The starting design is a 122-residue nanobody with no reliably predicted position on its target, a bacterial ubiquitin-like domain-containing protein. All structures and binding effects described here are computed, and none is an experimental measurement.

Target sequence: MAMITVQVWDATGNKRQEVELPDDAPVNRILAVLLEKMHLPQVAPDGQPLSYKFHHKRSGKQLLDHQCLADVGVQNADVLRLQPEITAG

Starting nanobody: QVQLVESGGGVVQPGRSLRLSCAASGFTGYELEMGWYRQAPGKQRELVASIDLIFRETNYADSVKGRFTISRDNSKNTMYLQMNSLKPEDTAVYYCATDTYNFYGGKKNFHWGQGTQVTVSS

The two are predicted to dock like this:
Amino acid sequence: MAMITVQVWDATGNKRQEVELPDDAPVNRILAVLLEKMHLPQVAPDGQPLSYKFHHKRSGKQLLDHQCLADVGVQNADVLRLQPEITAG
Amino acid sequence: QVQLVESGGGVVQPGRSLRLSCAASGFTGYELEMGWYRQAPGKQRELVASIDLIFRETNYADSVKGRFTISRDNSKNTMYLQMNSLKPEDTAVYYCATDTYNFYGGKKNFHWGQGTQVTVSS
Repeated sequence: MAMITVQVWDATGNKRQEVELPDDAPVNRILAVLLEKMHLPQVAPDGQPLSYKFHHKRSGKQLLDHQCLADVGVQNADVLRLQPEITAG
Repeated sequence: QVQLVESGGGVVQPGRSLRLSCAASGFTGYELEMGWYRQAPGKQRELVASIDLIFRETNYADSVKGRFTISRDNSKNTMYLQMNSLKPEDTAVYYCATDTYNFYGGKKNFHWGQGTQVTVSS
């Protein structure tokens, strides 16, 4: 396990937070911690459930829930954008 | 099993300094936050200082800002509280604490040390 420092942006890019994250933890677990610590909503204003995905800015790829940051080659100083999505359930 | 051991407490005169240490061992997950709390006789336990390990941010109680500094040495799994310009109202038992997350089981666990006495008196 190595710790990497990245910037996490909200969907608009206006809120930017530097964070230190483990490179071998599953993305869905990292998201769970960040949602709680950043107090991000888990439901839309209309009551529909939200989920969040990371988009890796340098590569342009969305990170899948089972991947870790090392699997997709995320490096120090990279940007991960949080994208809320309406869940189908 | 997470174990937290505080050291560095003692009796000092007002205006002096102390450095508290918290040695941590037995982590089975990821540390989210570490901090120092204190409890004076007859008072509720209060947060003194904390460090968020995800955001690399420190927070301090207003009563200690500018006097106390929290820091961490990752190579030794040790957290410190540098306490400068000590006042009689800083007298308390000081506890270190950590909030950990088990990425495989998804559980948060909050752990306390046993405490170390700090007494500031002339």

Residues are numbered sequentially along each chain, without an antibody scheme. Every swap is in the binder, and each mutant is built on and compared with the current lead, initially the starting design.

Tyr30Trp+Asp52Gln enlarges an aromatic residue in CDR1 and removes a negative charge from CDR2, neither with known partners on the target. Think of the pair as a predicted downgrade to binding. The mutant's placement is also uncertain, so contacts cannot explain the result.

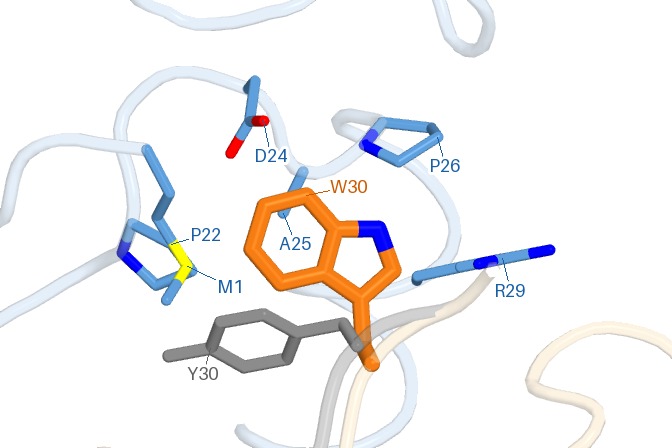
Tyr30Trp, with the old binder overlaid on the new pose, shows the old side chain in gray, the new in orange, and target residues including Met1, Pro22 and Asp24 in blue. These views use one predicted model apiece and draw its polar contacts as dashes; the text goes by what most predictions agree on, which may be fewer bonds.

Tyr30Phe+Phe55Trp removes a hydroxyl in CDR1 and enlarges a ring in CDR2, again with no dependable contacts to start from. In this mutant, predicted binding is diminished. The binder still lacks a settled position, and either swap could be responsible.

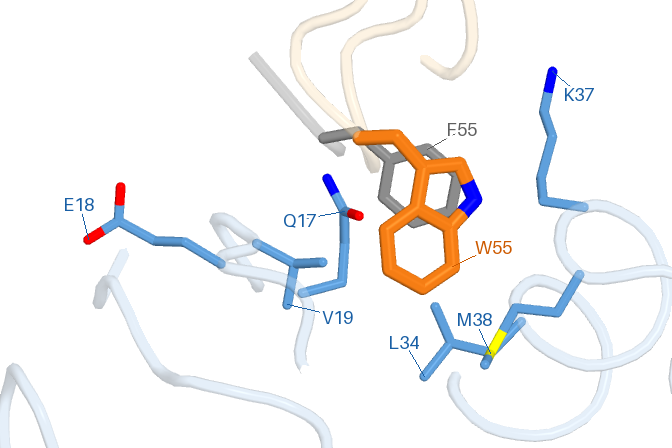
Phe55Trp beside target Gln17, Val19, Lys37 and Met38.

Glu57His+Gly106Gln replaces a CDR2 acid and a flexible CDR3 glycine, whose partners are likewise unknown. Bearing these swaps, the binder is predicted to bind less strongly. No trustworthy structure emerges to say why, and the starting design remains the current lead.

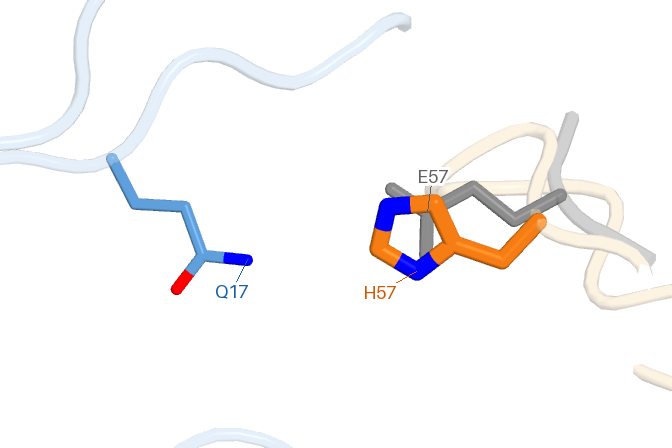
Glu57His near target Gln17, with the old binder overlaid on the new pose.

Tyr104His+Gly105Thr changes adjacent CDR3 residues that have no assignable contacts. Think of this pair as an upgrade to modelled binding, and it becomes the current lead. The nanobody now takes a well-defined position: His104 grazes target Asp24, Pro26 and Arg29, while the Thr105 backbone hydrogen-bonds to that arginine. Replacing glycine may restrict the loop usefully, or the smaller histidine may fit better, but the effects cannot be separated.

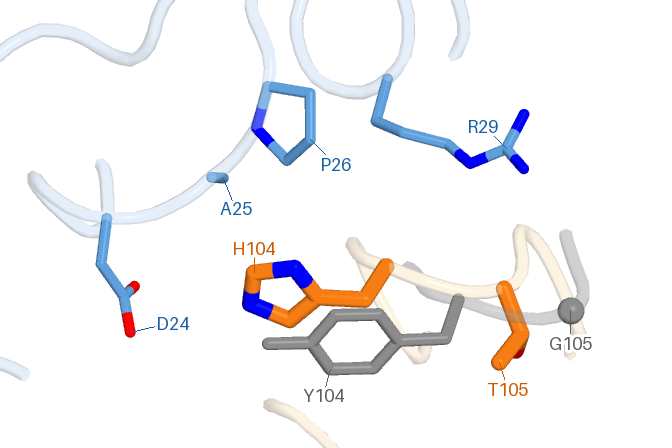
Tyr104His+Gly105Thr beside target Asp24, Ala25, Pro26 and Arg29.

Ile54Tyr alters a CDR2 residue that rests against target Val19 and Lys37 and forms a backbone-to-backbone hydrogen bond with target Glu20. The mutant's predicted binding is greatly diminished, and its placement becomes uncertain. With the main chain held against a target strand, there is probably too little room for a long, rigid tyrosine.

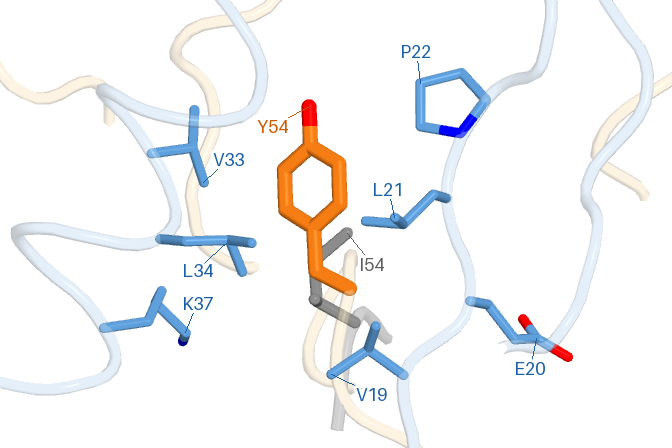
Ile54Tyr among target Val19, Glu20, Leu21 and Lys37.

Tyr30Asp+Phe55Leu replaces the tyrosine touching target Met3 and the phenylalanine lying across target Gln17, Val19, Lys37 and Met38. With both swaps, the binder is expected to bind far less strongly. It no longer docks in a dependable way. Putting a short acid where a ring met methionine could be costly, though this pair alone cannot assign the blame.

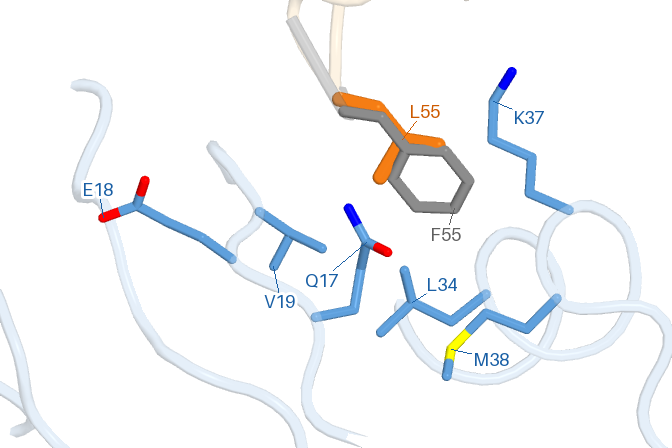
Phe55Leu near target Gln17, Val19 and Lys37, with the mutant overlaid on the earlier pose.

Tyr30Arg+Phe103Pro changes the same tyrosine and a CDR3 ring nestled among target Pro22, Ala25, Arg29, Ile30 and Val33. The Phe103 backbone also hydrogen-bonds to target Arg29. Think of the combination as a large predicted downgrade, with no reliable placement left. Proline cannot fill the ring's space and constrains the backbone, which plausibly disrupts this patch, although the new arginine may contribute.

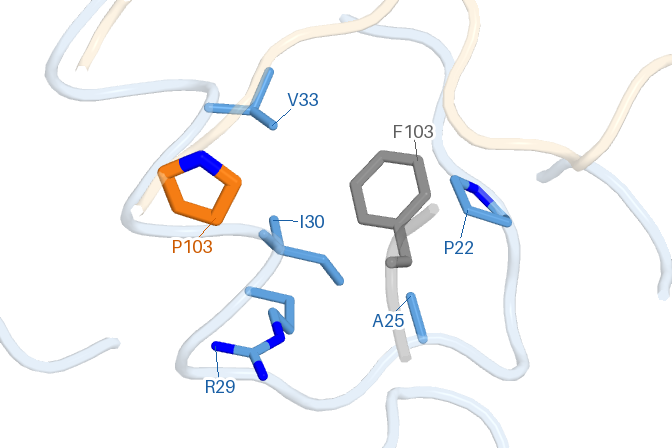
Phe103Pro near target Pro22, Arg29, Ile30 and Val33, with the mutant overlaid on the earlier pose.

Phe55Leu now comes alone, replacing the ring against target Gln17, Val19, Lys37 and Met38. Predicted binding is enhanced in this mutant, which becomes the current lead. Leu55 keeps only target Gln17 and Lys37, and Ile54 loses target Val19, but binder Leu32 and Asp52 now press against target Lys37. A smaller hydrophobic side chain may let the loops settle around that lysine. The result also implicates Tyr30Asp, alone or in combination, in the earlier loss.

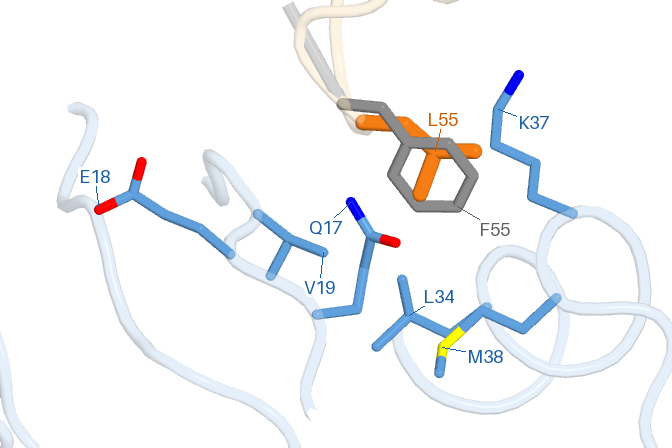
Phe55Leu beside target Gln17, Val19, Lys37 and Met38.

Asp52Glu+Leu55Arg lengthens the acid that forms a salt bridge with target Lys37 and replaces the leucine touching target Gln17 and Lys37. Bearing these swaps, the binder is predicted to bind much less strongly. Its position is no longer well defined. Arginine could repel the lysine, and glutamate's extra carbon could misalign the salt bridge.

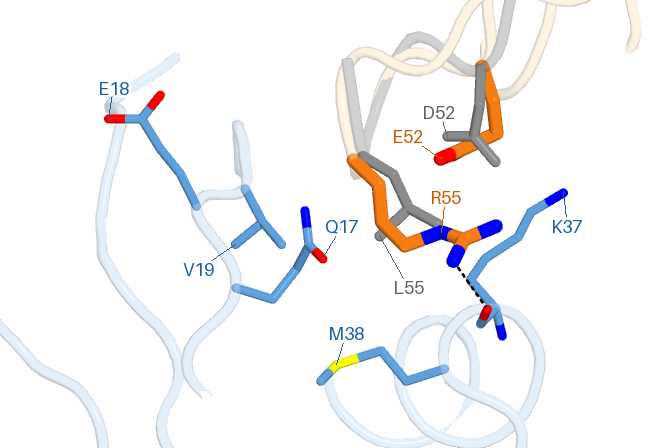
Asp52Glu+Leu55Arg near target Gln17, Lys37 and Met38.

Leu53Ile moves the branch point of a CDR2 side chain that only brushes target Glu20. Think of it as roughly neutral for predicted binding, and it is not carried forward. Isoleucine makes the same glancing contact, which may be why little changes in this background.

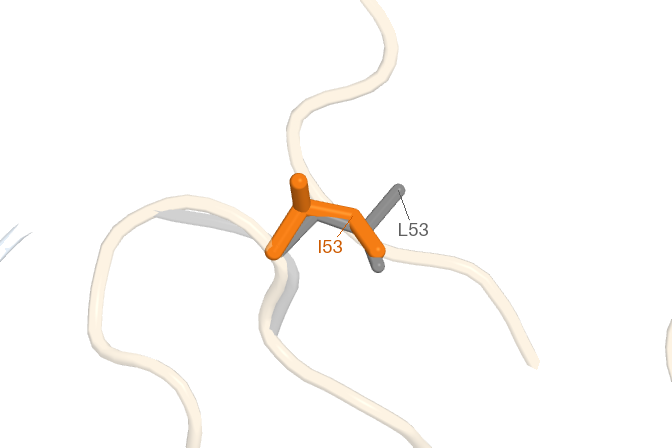
Leu53Ile, with no target residue close enough to be drawn.

Leu32Ile+Phe103Tyr changes the CDR1 leucine against target Lys37 and the ring among target Pro22, Ala25, Arg29, Ile30 and Val33. The mutant shows enhanced computed binding and becomes the current lead. Tyr103 keeps the ring's contacts and the backbone bond to target Arg29, while Ile32 adds a backbone hydrogen bond to target Lys37. Elsewhere, Tyr30 trades target Met3 for Asp24, and Ile54 gains target Val19 and Leu21. The benefit may come from better seating across the loops, with neither swap separately creditable.

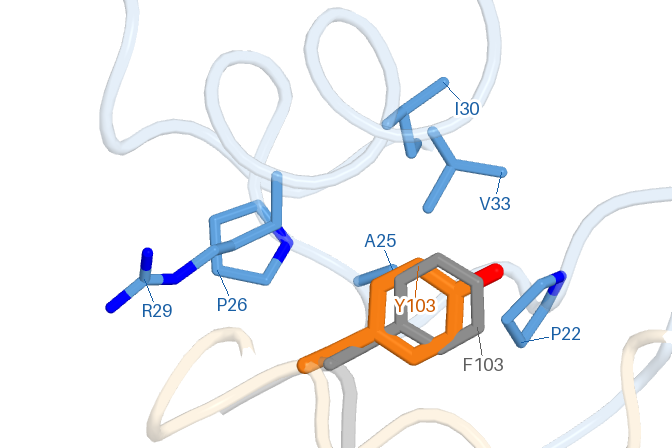
Phe103Tyr among target Pro22, Ala25, Arg29, Ile30 and Val33.

Leu53Arg+Thr105Tyr changes residues that now only skim target Glu20 and Arg29, respectively. Carrying this pair, the binder is expected to bind far less strongly. Arg53 forms a salt bridge with target Glu20, and Tyr105 stays marginal. However, Tyr30 loses its packing against target Asp24, Ile32 its backbone bond to target Lys37, and Ile54 its contact with target Leu21. The new salt bridge apparently cannot make up for this altered seating.

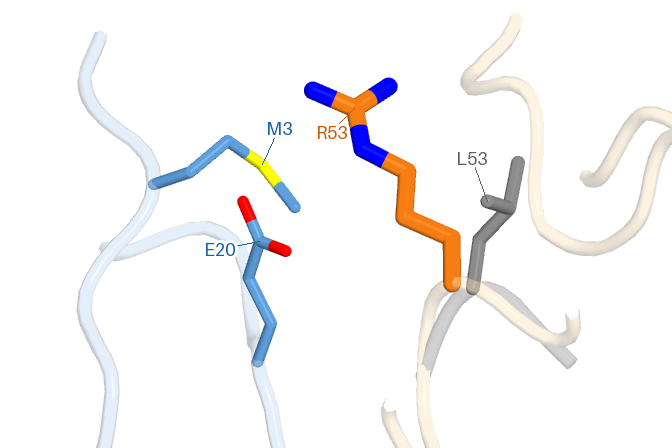
Leu53Arg beside target Met3 and Glu20.

Gly29Ile+Arg56Lys replaces a CDR1 glycine lightly touching target Met1 and Met3, along with a CDR2 arginine. That arginine hydrogen-bonds to target Thr5, forms a salt bridge with target Glu18 and lies against target Glu20. Think of these swaps as a predicted downgrade. Ile29 finds no lasting partner, and Lys56 keeps only target Glu20, suggesting that lysine lacks the reach and bonding geometry of arginine. Contacts with target Asp24, Lys37 and Leu21 are lost as in the preceding mutant, despite gains at target Val33 and Arg29.

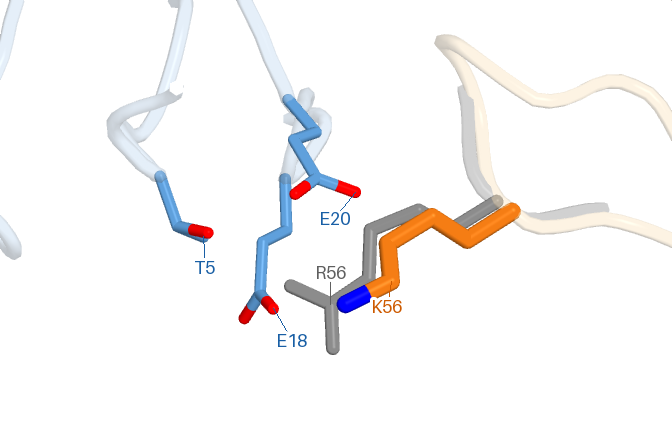
Arg56Lys beside target Thr5, Glu18 and Glu20.

Ile32Asp+Leu55Gln puts polar groups in place of hydrophobic residues that both touch target Lys37. Their backbones hydrogen-bond to target Lys37 and Gln17, respectively. Predicted binding is sharply diminished in this mutant, which cannot be placed reliably. An acid near lysine might look attractive, but much of lysine's side chain is hydrocarbon, and these swaps probably strip away its nonpolar cover.

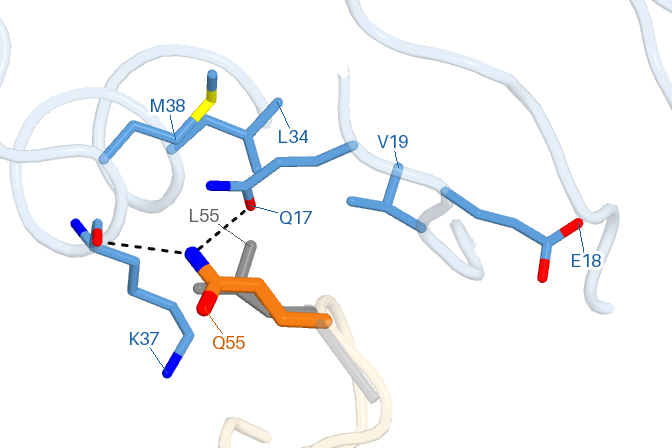
Leu55Gln near target Gln17, Val19, Lys37 and Met38.

Tyr30Asp+Tyr103Phe replaces the tyrosine that lies against target Met1, Pro22 and Asp24 and hydrogen-bonds to the last, and it takes the hydroxyl off the ring by the target helix. Bearing both swaps, the binder is modelled to bind far less strongly. Asp30 has no stable contact, while Phe103 keeps its packing but loses the backbone bond to target Arg29. Binder Ile32 and Ile54 lose interactions too. Since phenylalanine served in earlier leads, suspicion falls more on Asp30, which target Asp24 may repel.

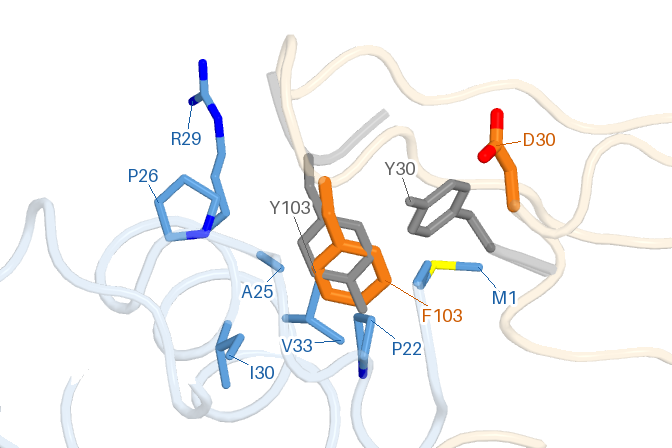
Tyr30Asp+Tyr103Phe with target Met1, Pro22, Arg29 and Val33.

Leu55Met+Thr105Tyr changes the leucine against target Gln17 and Lys37 and the threonine grazing target Arg29. Think of this pair as a downgrade to computed binding. Met55 additionally reaches target Met38 but loses the backbone bond to target Gln17, and Tyr105 gains nothing. Binder Tyr30, Ile32 and Ile54 again give up interactions with target Asp24, Lys37 and Leu21. Extra length at either swapped position may nudge the loops out of place.

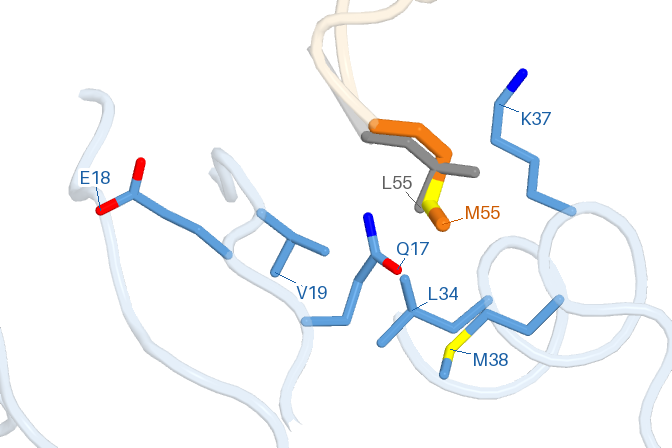
Leu55Met beside target Gln17, Lys37 and Met38.

Gly29Asp adds an acid where glycine makes faint contact with target Met1 and Met3. This mutant's predicted binding is diminished. Asp29 has no steady partner, and although binder Glu33 gains a salt bridge to target Lys37, Arg56 loses its bond to target Thr5 and packing against target Asp24 and Leu21 is lost. Both replacements tried for Gly29 disengage, suggesting that its small size or flexibility matters.

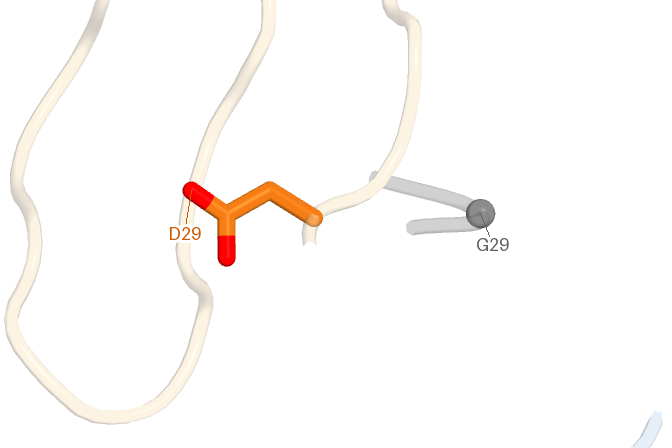
Gly29Asp, with the old binder overlaid on the new pose and no target residue close enough to be drawn.

Leu53Ile returns, now alongside Ile32 and Tyr103, with the leucine still only brushing target Glu20. Bearing the swap in this background, the binder is predicted to bind far less strongly. The local contact is unchanged and does not explain the drop, but Tyr30, Ile32 and Ile54 lose interactions with target Asp24, Lys37 and Leu21. Branching next to the backbone may suit the present loop arrangement less well, so a once-neutral swap need not stay neutral.

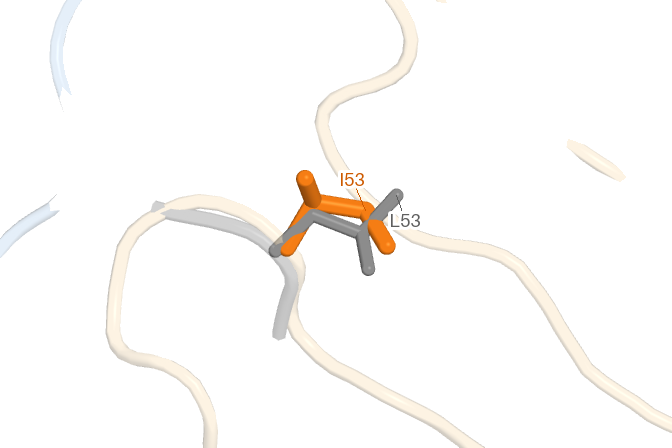
Leu53Ile, with no target residue within drawing distance.

Tyr30Gln replaces the ring that contacts target Met1 and Pro22 and hydrogen-bonds to target Asp24. Expected binding is greatly diminished in this mutant. Gln30 merely grazes target Met1, and Ile54 loses target Val19. Glutamine can form hydrogen bonds, but it apparently cannot stand in for tyrosine's broad ring and well-placed hydroxyl.

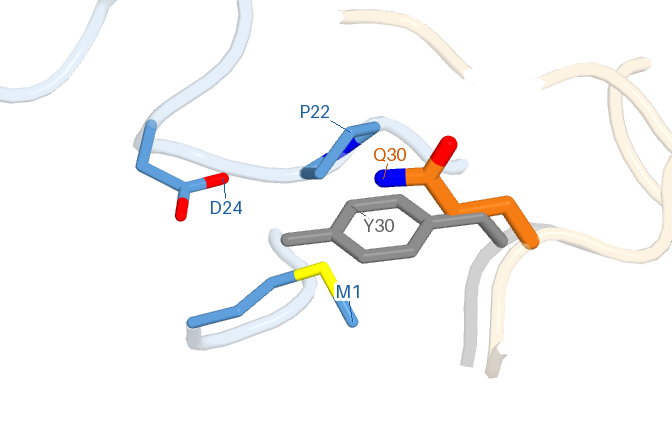
Tyr30Gln beside target Met1, Pro22 and Asp24.

The best design overall carries Leu32Ile+Phe55Leu+Phe103Tyr+Tyr104His+Gly105Thr. Its predicted binding is far better than that of the start, and its interface is modelled with confidence.

Final nanobody: QVQLVESGGGVVQPGRSLRLSCAASGFTGYEIEMGWYRQAPGKQRELVASIDLILRETNYADSVKGRFTISRDNSKNTMYLQMNSLKPEDTAVYYCATDTYNYHTGKKNFHWGQGTQVTVSS

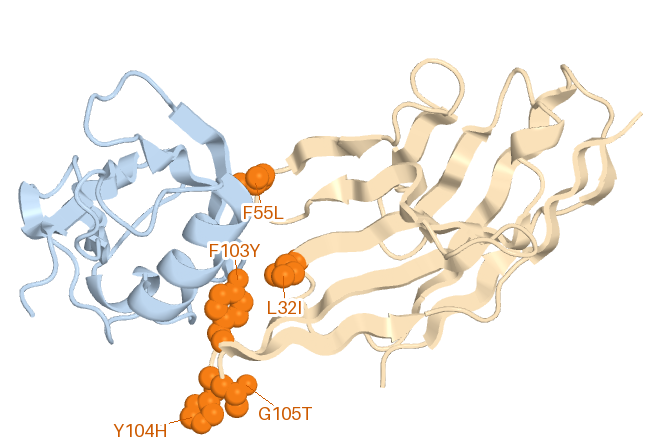
The final complex, with the target in pale blue, the binder in pale orange and side chains that differ from the start as orange spheres.

The predictions favor a binder that spans the target's strand around Glu20 and the neighboring helix. Target Lys37 is best surrounded by medium-sized hydrophobic side chains, here binder Ile32, Ile54 and Leu55, with the short acid Asp52 meeting its charge. Ile54 also covers target Val19 and Leu21 and pairs its backbone with target Glu20, while Arg56 reaches target Thr5 and Glu18.

They also favor aromatic rings on either side of target Pro22: tyrosine at binder position 30, bonding to target Asp24, and tyrosine or phenylalanine at 103, against target Ala25, Arg29, Ile30 and Val33. CDR3 completes the helix contacts with Tyr101 on target Val33, the His104 backbone bonded to target Arg29, and Lys108 paired with target Glu36, though positions 101 and 108 are untested.

The predictions argue against a large ring at binder position 54, losing the ring at 30, and replacing Gly29. Paired swaps suggest, less firmly, avoiding polar residues at 32 and 55, lysine at 56, proline at 103 and tyrosine at 105. Even the peripheral Leu53 is best kept in the final design, where preserving the fit of all the loops appears to matter more than adding a salt bridge.